The target is a kinase-like domain-containing protein from Rhizophagus clarus.

Target sequence: MNSLAICYYWGKGTVKNLGKAFQWYQKAAENNYVDAMFILGVCYYLGNGTEKNLEKAVYWYQRAAEKNHINAMSILANCYENGEGIEKNLEKAFHWYQRAAEKDNKKAMNGLTKCYYNGEETEKDLEKAFYWHQKAAENGSVSSMQSLASLYHNGEGIEKDLEKAFNWYQKAAE

Starting binder sequence: REPSPEREADVLEQLADEGGPGADELFEEAIYELIERARREGDRRTERRALRLLREMRRARARR

Structure prediction before any mutation:
């Protein structure tokens, strides 16, 4: 099913071909193929092969996340955080960010950092915010490298250390 | 209500992180559409993100 959908999607490169690819991904998702659920959610989110529909995007992200699709967890958390296609719910956003971050999803680590830094739906905890900033930076997040450098520069949540701040700024620039 | 170009870039970046040859080919048209939208809205940061994503996808495809 995924191979045929890819053929339709890229074979001709037209709106008609995108619609057929969407239909095949829809069939695959309805047959419980987890990767197809995630892709179908992205199709609804972007309007790729179908009209944009955020509520349907979230539905398929939820189906995929419940089957342990890591990137779907992160996107679903973001949808709850911002009220995109679903009622805003910071408690559920924190839950899904936590699950995705525990599986090394960089964007979810950044989501957890914000939650701990702001004290939203968890106690404000600058040490945990620093921990998740550091994990994201170690996994290649340039924005987290910059944020971590700023924390060392200002001594926020960690002892001020200008040498470490410089090293992280330098690494972010690479 | 409608996702910003920044949110769409986030989704496309996570789709690309999923990996696999089919995923790269699946979203190329969406990247072109995002580039056009970012230019139309004056969102230079998102335009650069989308262009970088396109280059990375092309490099990954060439290596296969």
């Amino acid at each position: 099913m995924n191979s045929l959908a890819i053929c339709y999607y890229w074979g001709k490169g037209t709106v008609k071909n995108l619609g057929k690819a969407f239909q095949w991904y829809q069939k695959a998702a309805e047959n419980n193929y987890v990767d197809a659920m995630f892709i179908l959610g992205v199709c609804y989110y972007l309007g790729n092969g179908t009209e944009k529909n955020l509520e349907k995007a979230v539905y398929w992200y939820q189906r995929a996340a419940e089957k342990n699709h890591i990137n779907a967890m992160s996107i679903l958390a973001n949808c709850y955080e911002n009220g995109e296609g679903i009622e805003k719910n910071l408690e559920k956003a924190f839950h899904w960010y936590q699950r995705a971050a525990e599986k090394d999803n960089k964007k979810a680590m950044n989501g957890l950092t914000k939650c701990y830094y702001n004290g939203e739906e968890t106690e404000k905890d600058l040490e945990k915010a620093f921990y998740w900033h550091q994990k994201a930076a170690e996994n290649g997040s340039v924005s987290s490298m910059q944020s971590l450098a700023s924390l060392y520069h200002n001594g926020e949540g960690i002892e001020k250390d200008l040498e470490k701040a410089f090293n992280w700024y330098q690494k972010a620039a690479e | 209500r409608e996702p910003s170009p920044e949110r769409e870039a986030d989704v496309l970046e996570q789709l690309a992180d999923e990996g696999g040859p089919g995923a790269d080919e699946l979203f190329e048209e969406a990247i072109y559409e995002l580039i056009e939208r970012a230019r139309r809205e004056g969102d230079r940061r998102t335009e650069r993100r989308a262009l970088r994503l396109l280059r990375e996808m092309r490099r990954a495809r060439a290596r296969r």

All structures and effects described here were computed, and none was measured in an experiment.

## Variant 1: P3F

The starting design served as the first template, the best design so far against which a variant was compared. P3F replaced a proline in the binder's opening loop that rested against target Tyr45 and Leu54. The variant was predicted to bind far worse.

Phe3 touched the same two residues, but binder Glu2 and Glu8 both lost their salt bridges to target Lys52. The rigid proline may have held this end of the binder in position.

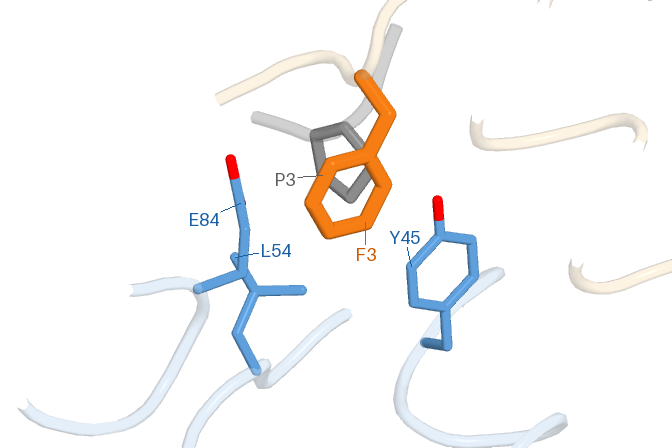
P3F beside target Tyr45, Leu54 and Glu84, with the old side chain in gray, the new one in orange and target residues in blue. These views use one predicted model apiece and draw its polar contacts as dashes; only those that persist from model to model count as bonds in the text.

## Variant 2: V11Y

V11Y changed a valine in binder helix 1 that sat among target Val42, Tyr45 and Ile75. The modelled interaction became much weaker.

The calculation could not place Tyr11 reliably. This hydrophobic site probably had room for a small branched side chain but not for a phenol ring.

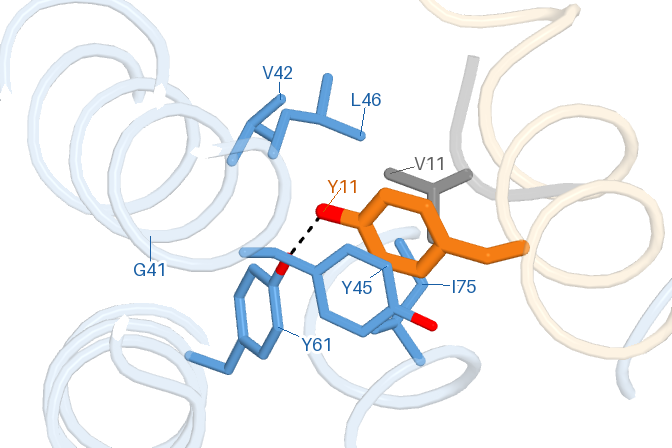
V11Y among target Val42, Tyr45, Leu46 and Ile75.

## Variant 3: E33R

Glu33, in binder helix 2, had no consistent contact with the target before the E33R substitution. The calculation favored this variant, and it became the template.

Arg33 formed a hydrogen bond to the backbone of target Leu46, while binder Glu18 lost some packing against target His69. Arginine is long and can donate to a backbone carbonyl, which glutamate normally cannot, and this likely explained the gain.

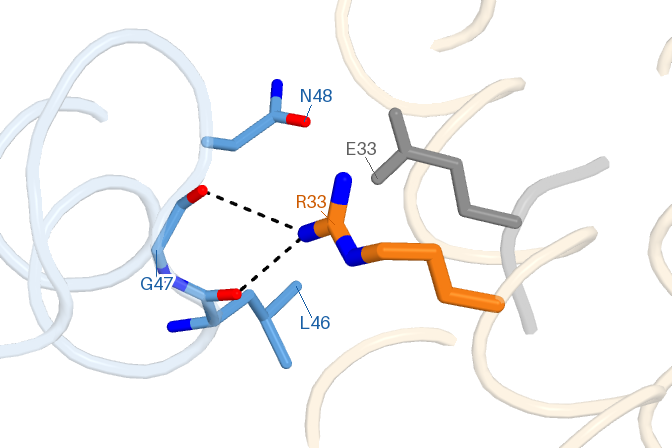
E33R near target Leu46, Gly47 and Asn48.

## Variant 4: F27Q

F27Q replaced a helix 2 phenylalanine that lay across target Ile39, Val42, Cys43, Leu46 and Asn48. It scored below the template.

Gln27 kept no stable contact. Binder Leu26 lost its hold on target Tyr9 and touched Cys43, and binder Glu29 and Arg33 picked up contacts with target Leu18 and Asn48, respectively. A polar amide was probably a poor cover for this largely hydrophobic patch.

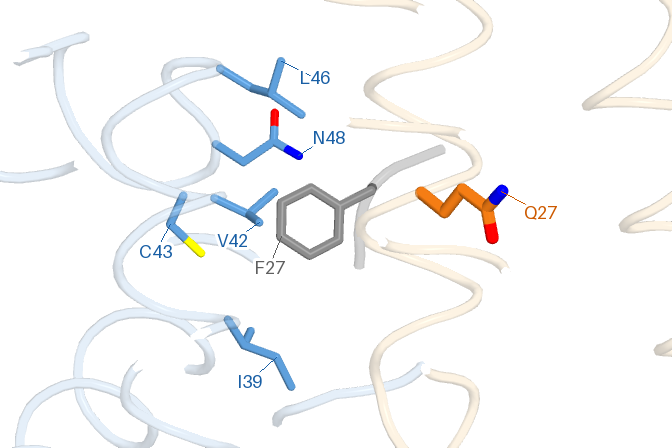
F27Q with target Ile39, Val42, Cys43, Leu46 and Asn48.

## Variant 5: E25I

In the template, the backbone of binder Glu25 was hydrogen-bonded to target Tyr9. With E25I, predicted binding was essentially unchanged.

Ile25 leaned against Tyr9, and binder Glu18 regained its packing with target His69, but the backbone bonds from binder positions 25 and 26 to Tyr9 disappeared. Gains and losses may have cancelled, and the template was kept.

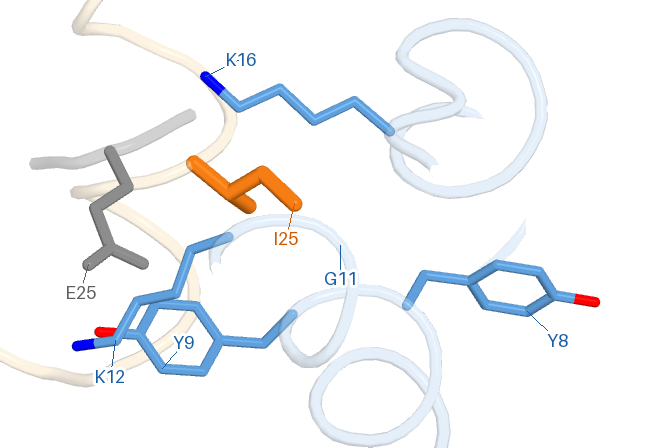
E25I near target Tyr8, Tyr9 and Lys12.

## Variant 6: E18A

E18A shortened a helix 1 glutamate that touched target Phe38, made hydrogen bonds to His69 and Asn71, and lay close to the negative charge of Asp35. The predicted effect was positive, and the substitution was carried forward.

Ala18 fitted against Phe38 and Asn71, and binder Gln14 and Asp17 gained hydrogen bonds to Asn71. Relief of the repulsion from Asp35, along with these new bonds, apparently outweighed the bonds given up.

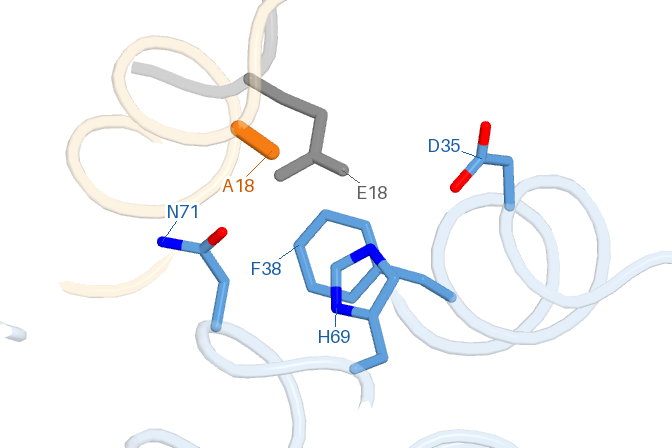
E18A with target Asp35, Phe38, His69 and Asn71.

## Variant 7: R7V, Q14E, E25G

Three binder residues changed together. Arg7 had a hydrogen bond to target Asn78 and a salt bridge to Glu84. Gln14 bonded to target Asn71, Ser74 and Asn105 and lay against Ile75 and Lys107, while Glu25 contacted target Trp10. The combination was disfavored by the calculation.

Glu14 preserved the hydrogen bonds, whereas Val7 only grazed the target and Gly25 hardly reached Trp10. The lost polar contacts of Arg7 and the helix-weakening glycine were both plausible causes, but neither was isolated.

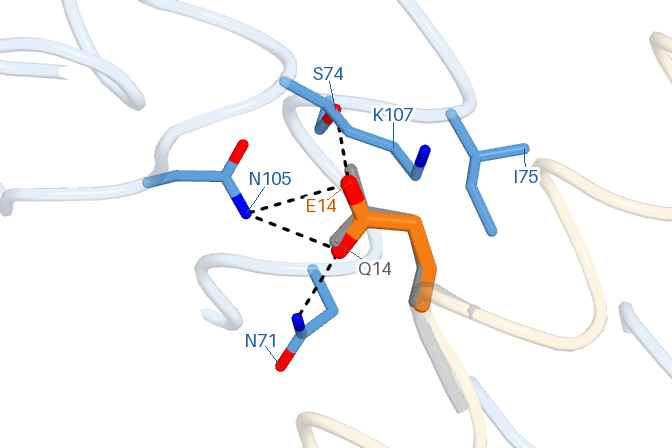
Q14E among target Asn71, Ser74, Ile75, Asn105 and Lys107.

## Variant 8: L12A, L26N, E28L

Binder Leu12 touched target Leu46, and binder Glu28 touched target Trp10. Binder Leu26 lay against target Tyr9 and Tyr25, with backbone hydrogen bonds to Tyr9 and Asn48. Replacing all three weakened the modelled interaction.

Leu28 still met Trp10, but Ala12 lost contact and Asn26 had only a hydrogen bond to Asn48. Binder Phe27 also slipped off target Ile39 and Val42, although binder Leu15 gained contact with Phe38 and Val42. A net loss of hydrophobic packing was the likely cost, though it could not be assigned to one substitution.

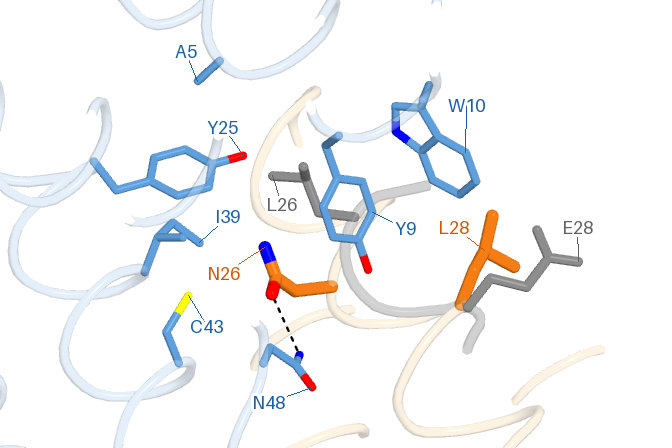
L26N and E28L near target Tyr9, Trp10, Tyr25 and Asn48.

## Variant 9: F27Y

F27Y added a hydroxyl to the binder ring that covered target Ile39, Val42, Cys43, Leu46 and Asn48. This variant was predicted to bind worse than the template.

Like Gln27 earlier, Tyr27 held no persistent contact, and a new hydrogen bond from binder Arg33 to target Asn48 did not compensate. Together, the two variants suggested that the patch needed a wholly nonpolar side chain, and that an aromatic ring alone was insufficient.

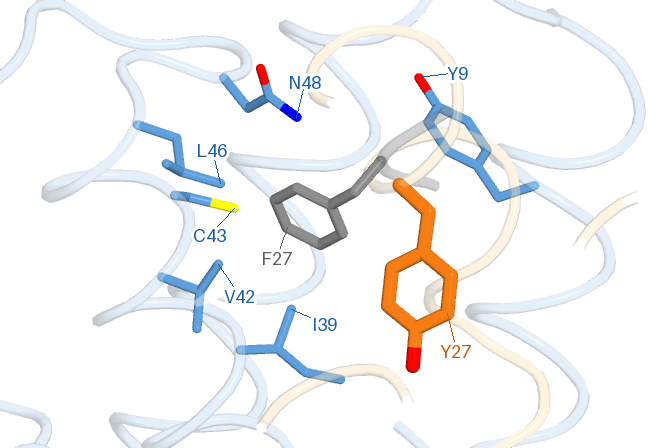
F27Y with target Ile39, Val42, Cys43, Leu46 and Asn48.

## Variant 10: R1S, D10N, R37Y

In the binder, Arg1 was hydrogen-bonded to the backbone of target Asn82, Asp10 formed a salt bridge with target Lys107, and Arg37 sat near the like charge of target Lys52. The triple variant scored above the template and replaced it.

Ser1 just brushed target Leu54, Asn10 stayed against Lys107 without the salt bridge, and Tyr37 had no regular partner. Binder Pro3 and Glu25 gained packing with target Glu84 and Tyr9, respectively, while binder Arg7 lost some with Asn78. Removing the repulsion near Lys52 may have helped, but the substitutions were not tested separately.

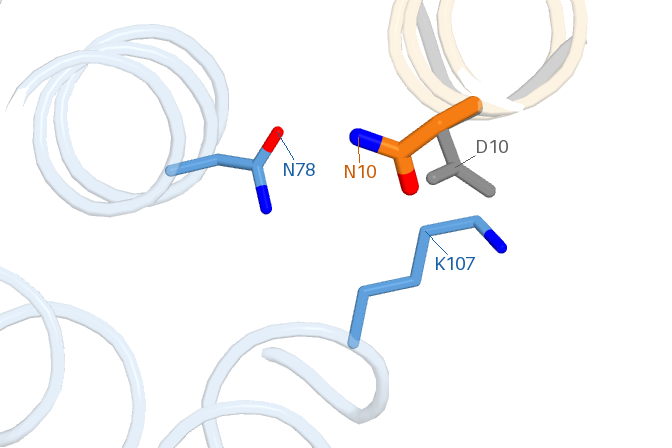
D10N beside target Asn78 and Lys107.

## Variant 11: R58E

R58E reversed a charge in binder helix 3, at a position without lasting target contact. The predicted effect was neutral, so the template stayed.

Glu58 found no partner either, and was presumably too distant for its charge to matter.

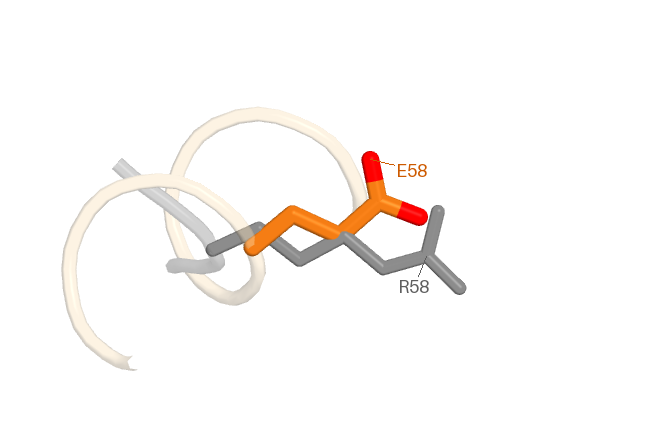
R58E, with no target residue close enough to be drawn.

## Variant 12: T46S

T46S removed a methyl group from binder Thr46, another helix 3 residue that did not engage the target. The variant scored level with the template and was not adopted.

Ser46 likewise stayed out of the interface, which probably explained the indifference.

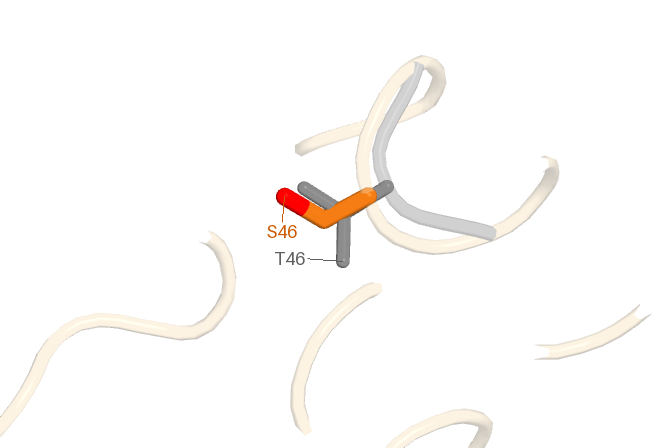
T46S, with no target residue within drawing range.

## Variant 13: E2R, T46S, E56A

Binder Glu2 by now made only marginal contact with target Lys52, and binder Thr46 and Glu56 had no steady partners. Substituting all three left the modelled interaction about as strong as before, and none was retained.

Arg2 put a positive charge near Lys52, binder Pro3 lost contact with target Glu84, and Ser46 and Ala56 remained unengaged. The flexible chain end may have made the repulsion easy to tolerate.

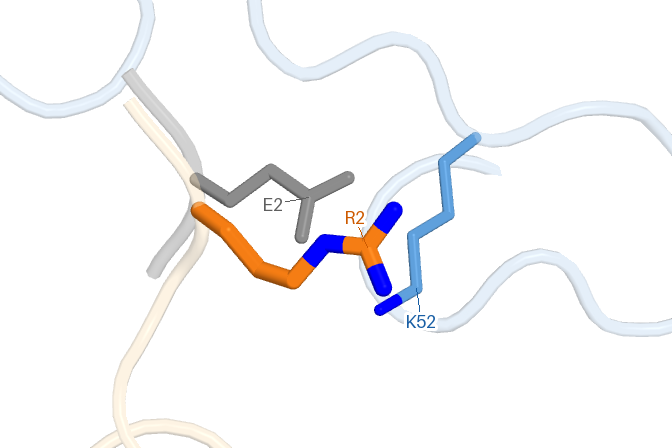
E2R next to target Lys52.

## Variant 14: R33Y

R33Y replaced the binder arginine that was hydrogen-bonded to the backbone of target Leu46. The calculation strongly disfavored it.

Tyr33, like the original glutamate, made no dependable contact, which supported a role for arginine's reach and donor groups. The lost bond alone did not clearly explain so large a drop.

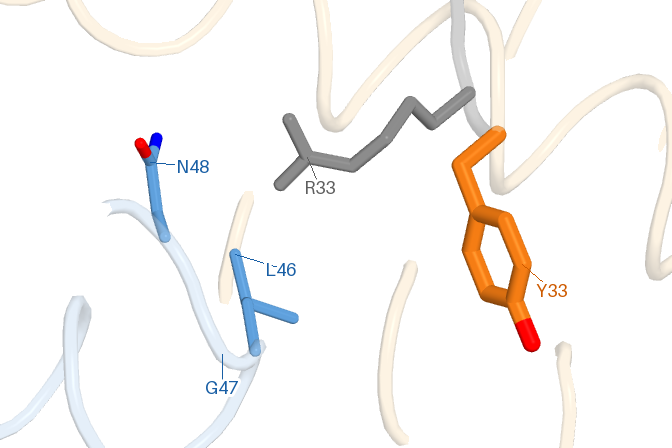
R33Y near target Leu46, Gly47 and Asn48.

## Variant 15: L26Y

L26Y enlarged a binder leucine that touched target Tyr9 and Tyr25 and made a backbone hydrogen bond to Tyr9. Predicted binding was neither better nor worse, and the template remained.

Tyr26 kept the packing, extended to target Leu18, Ala21 and Cys43, and formed hydrogen bonds with Leu18 and Asn48 while losing the one to Tyr9. The site evidently had room for a ring, but the contacts did not explain why a broader footprint brought no gain.

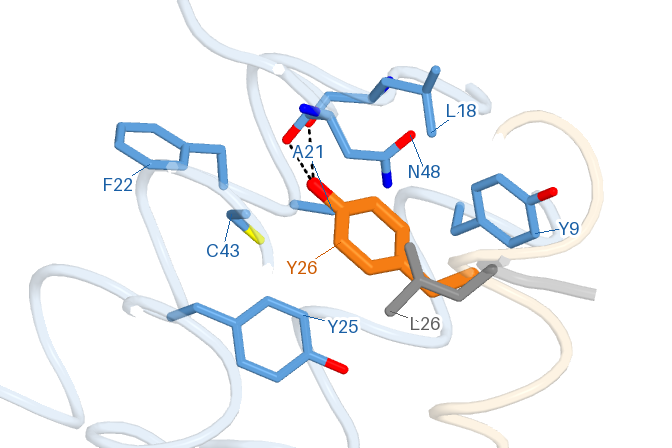
L26Y among target Tyr9, Leu18, Ala21, Tyr25, Cys43 and Asn48.

## Variant 16: P3V, Q14E, D17E

Binder Pro3 rested on target Tyr45, Leu54 and Glu84. Binder Gln14 was hydrogen-bonded to target Asn71, Ser74 and Asn105, and binder Asp17 to Asn71. With the three substitutions the design scored about the same, and they were not carried forward.

Val3 kept Tyr45 and Leu54, Glu17 only skimmed Asn71 and Lys106, and binder Glu25 lost its backbone bond to target Tyr9. Glu14 retained the side-chain hydrogen bonds, though not the backbone one to Asn71. Its apparent tolerance here hinted that R7V or E25G had been the costly change in variant 7.

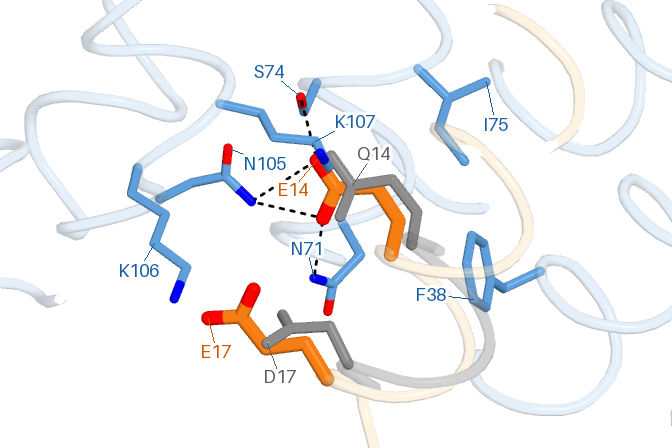
Q14E and D17E near target Asn71, Ser74, Asn105, Lys106 and Lys107.

## Resulting design

The best design was variant 10, which differed from the start by R1S, D10N, E18A, E33R and R37Y. It was predicted to bind far better than the starting design, and its interface was modelled with confidence.

Final binder sequence: SEPSPEREANVLEQLADAGGPGADELFEEAIYRLIEYARREGDRRTERRALRLLREMRRARARR

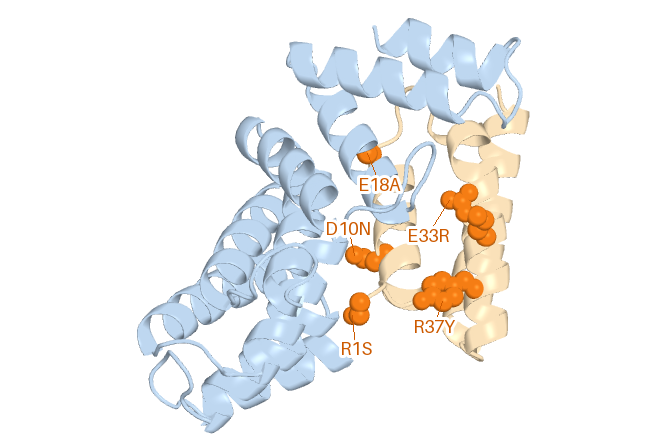
The final complex, with the target in pale blue, the binder in pale orange and the side chains that differ from the start as orange spheres.

## What the predictions favored

The predictions favored close-fitting nonpolar side chains on the target surface around Ile39, Val42, Tyr45, Leu46 and Ile75, supplied chiefly by binder Val11 and Phe27, with likely support from Leu12. Binder position 3 suited a compact residue, proline or possibly valine, while position 26 accepted leucine or tyrosine against target Tyr9 and Tyr25.

Around this core, the calculations preferred arginine at binder position 33, reaching the backbone of target Leu46, and a small uncharged residue at 18, near target Asp35. Glutamine or perhaps glutamate at binder position 14 served target Asn71, Ser74 and Asn105. Binder Arg7, paired with target Glu84, seemed worth keeping, although it was never changed alone.

The substitutions predicted to do the most harm were bulky aromatics at binder positions 3, 11 and 33, and polar groups at 27 were also disfavored. The changes tried in helix 3, away from the target, made little computed difference.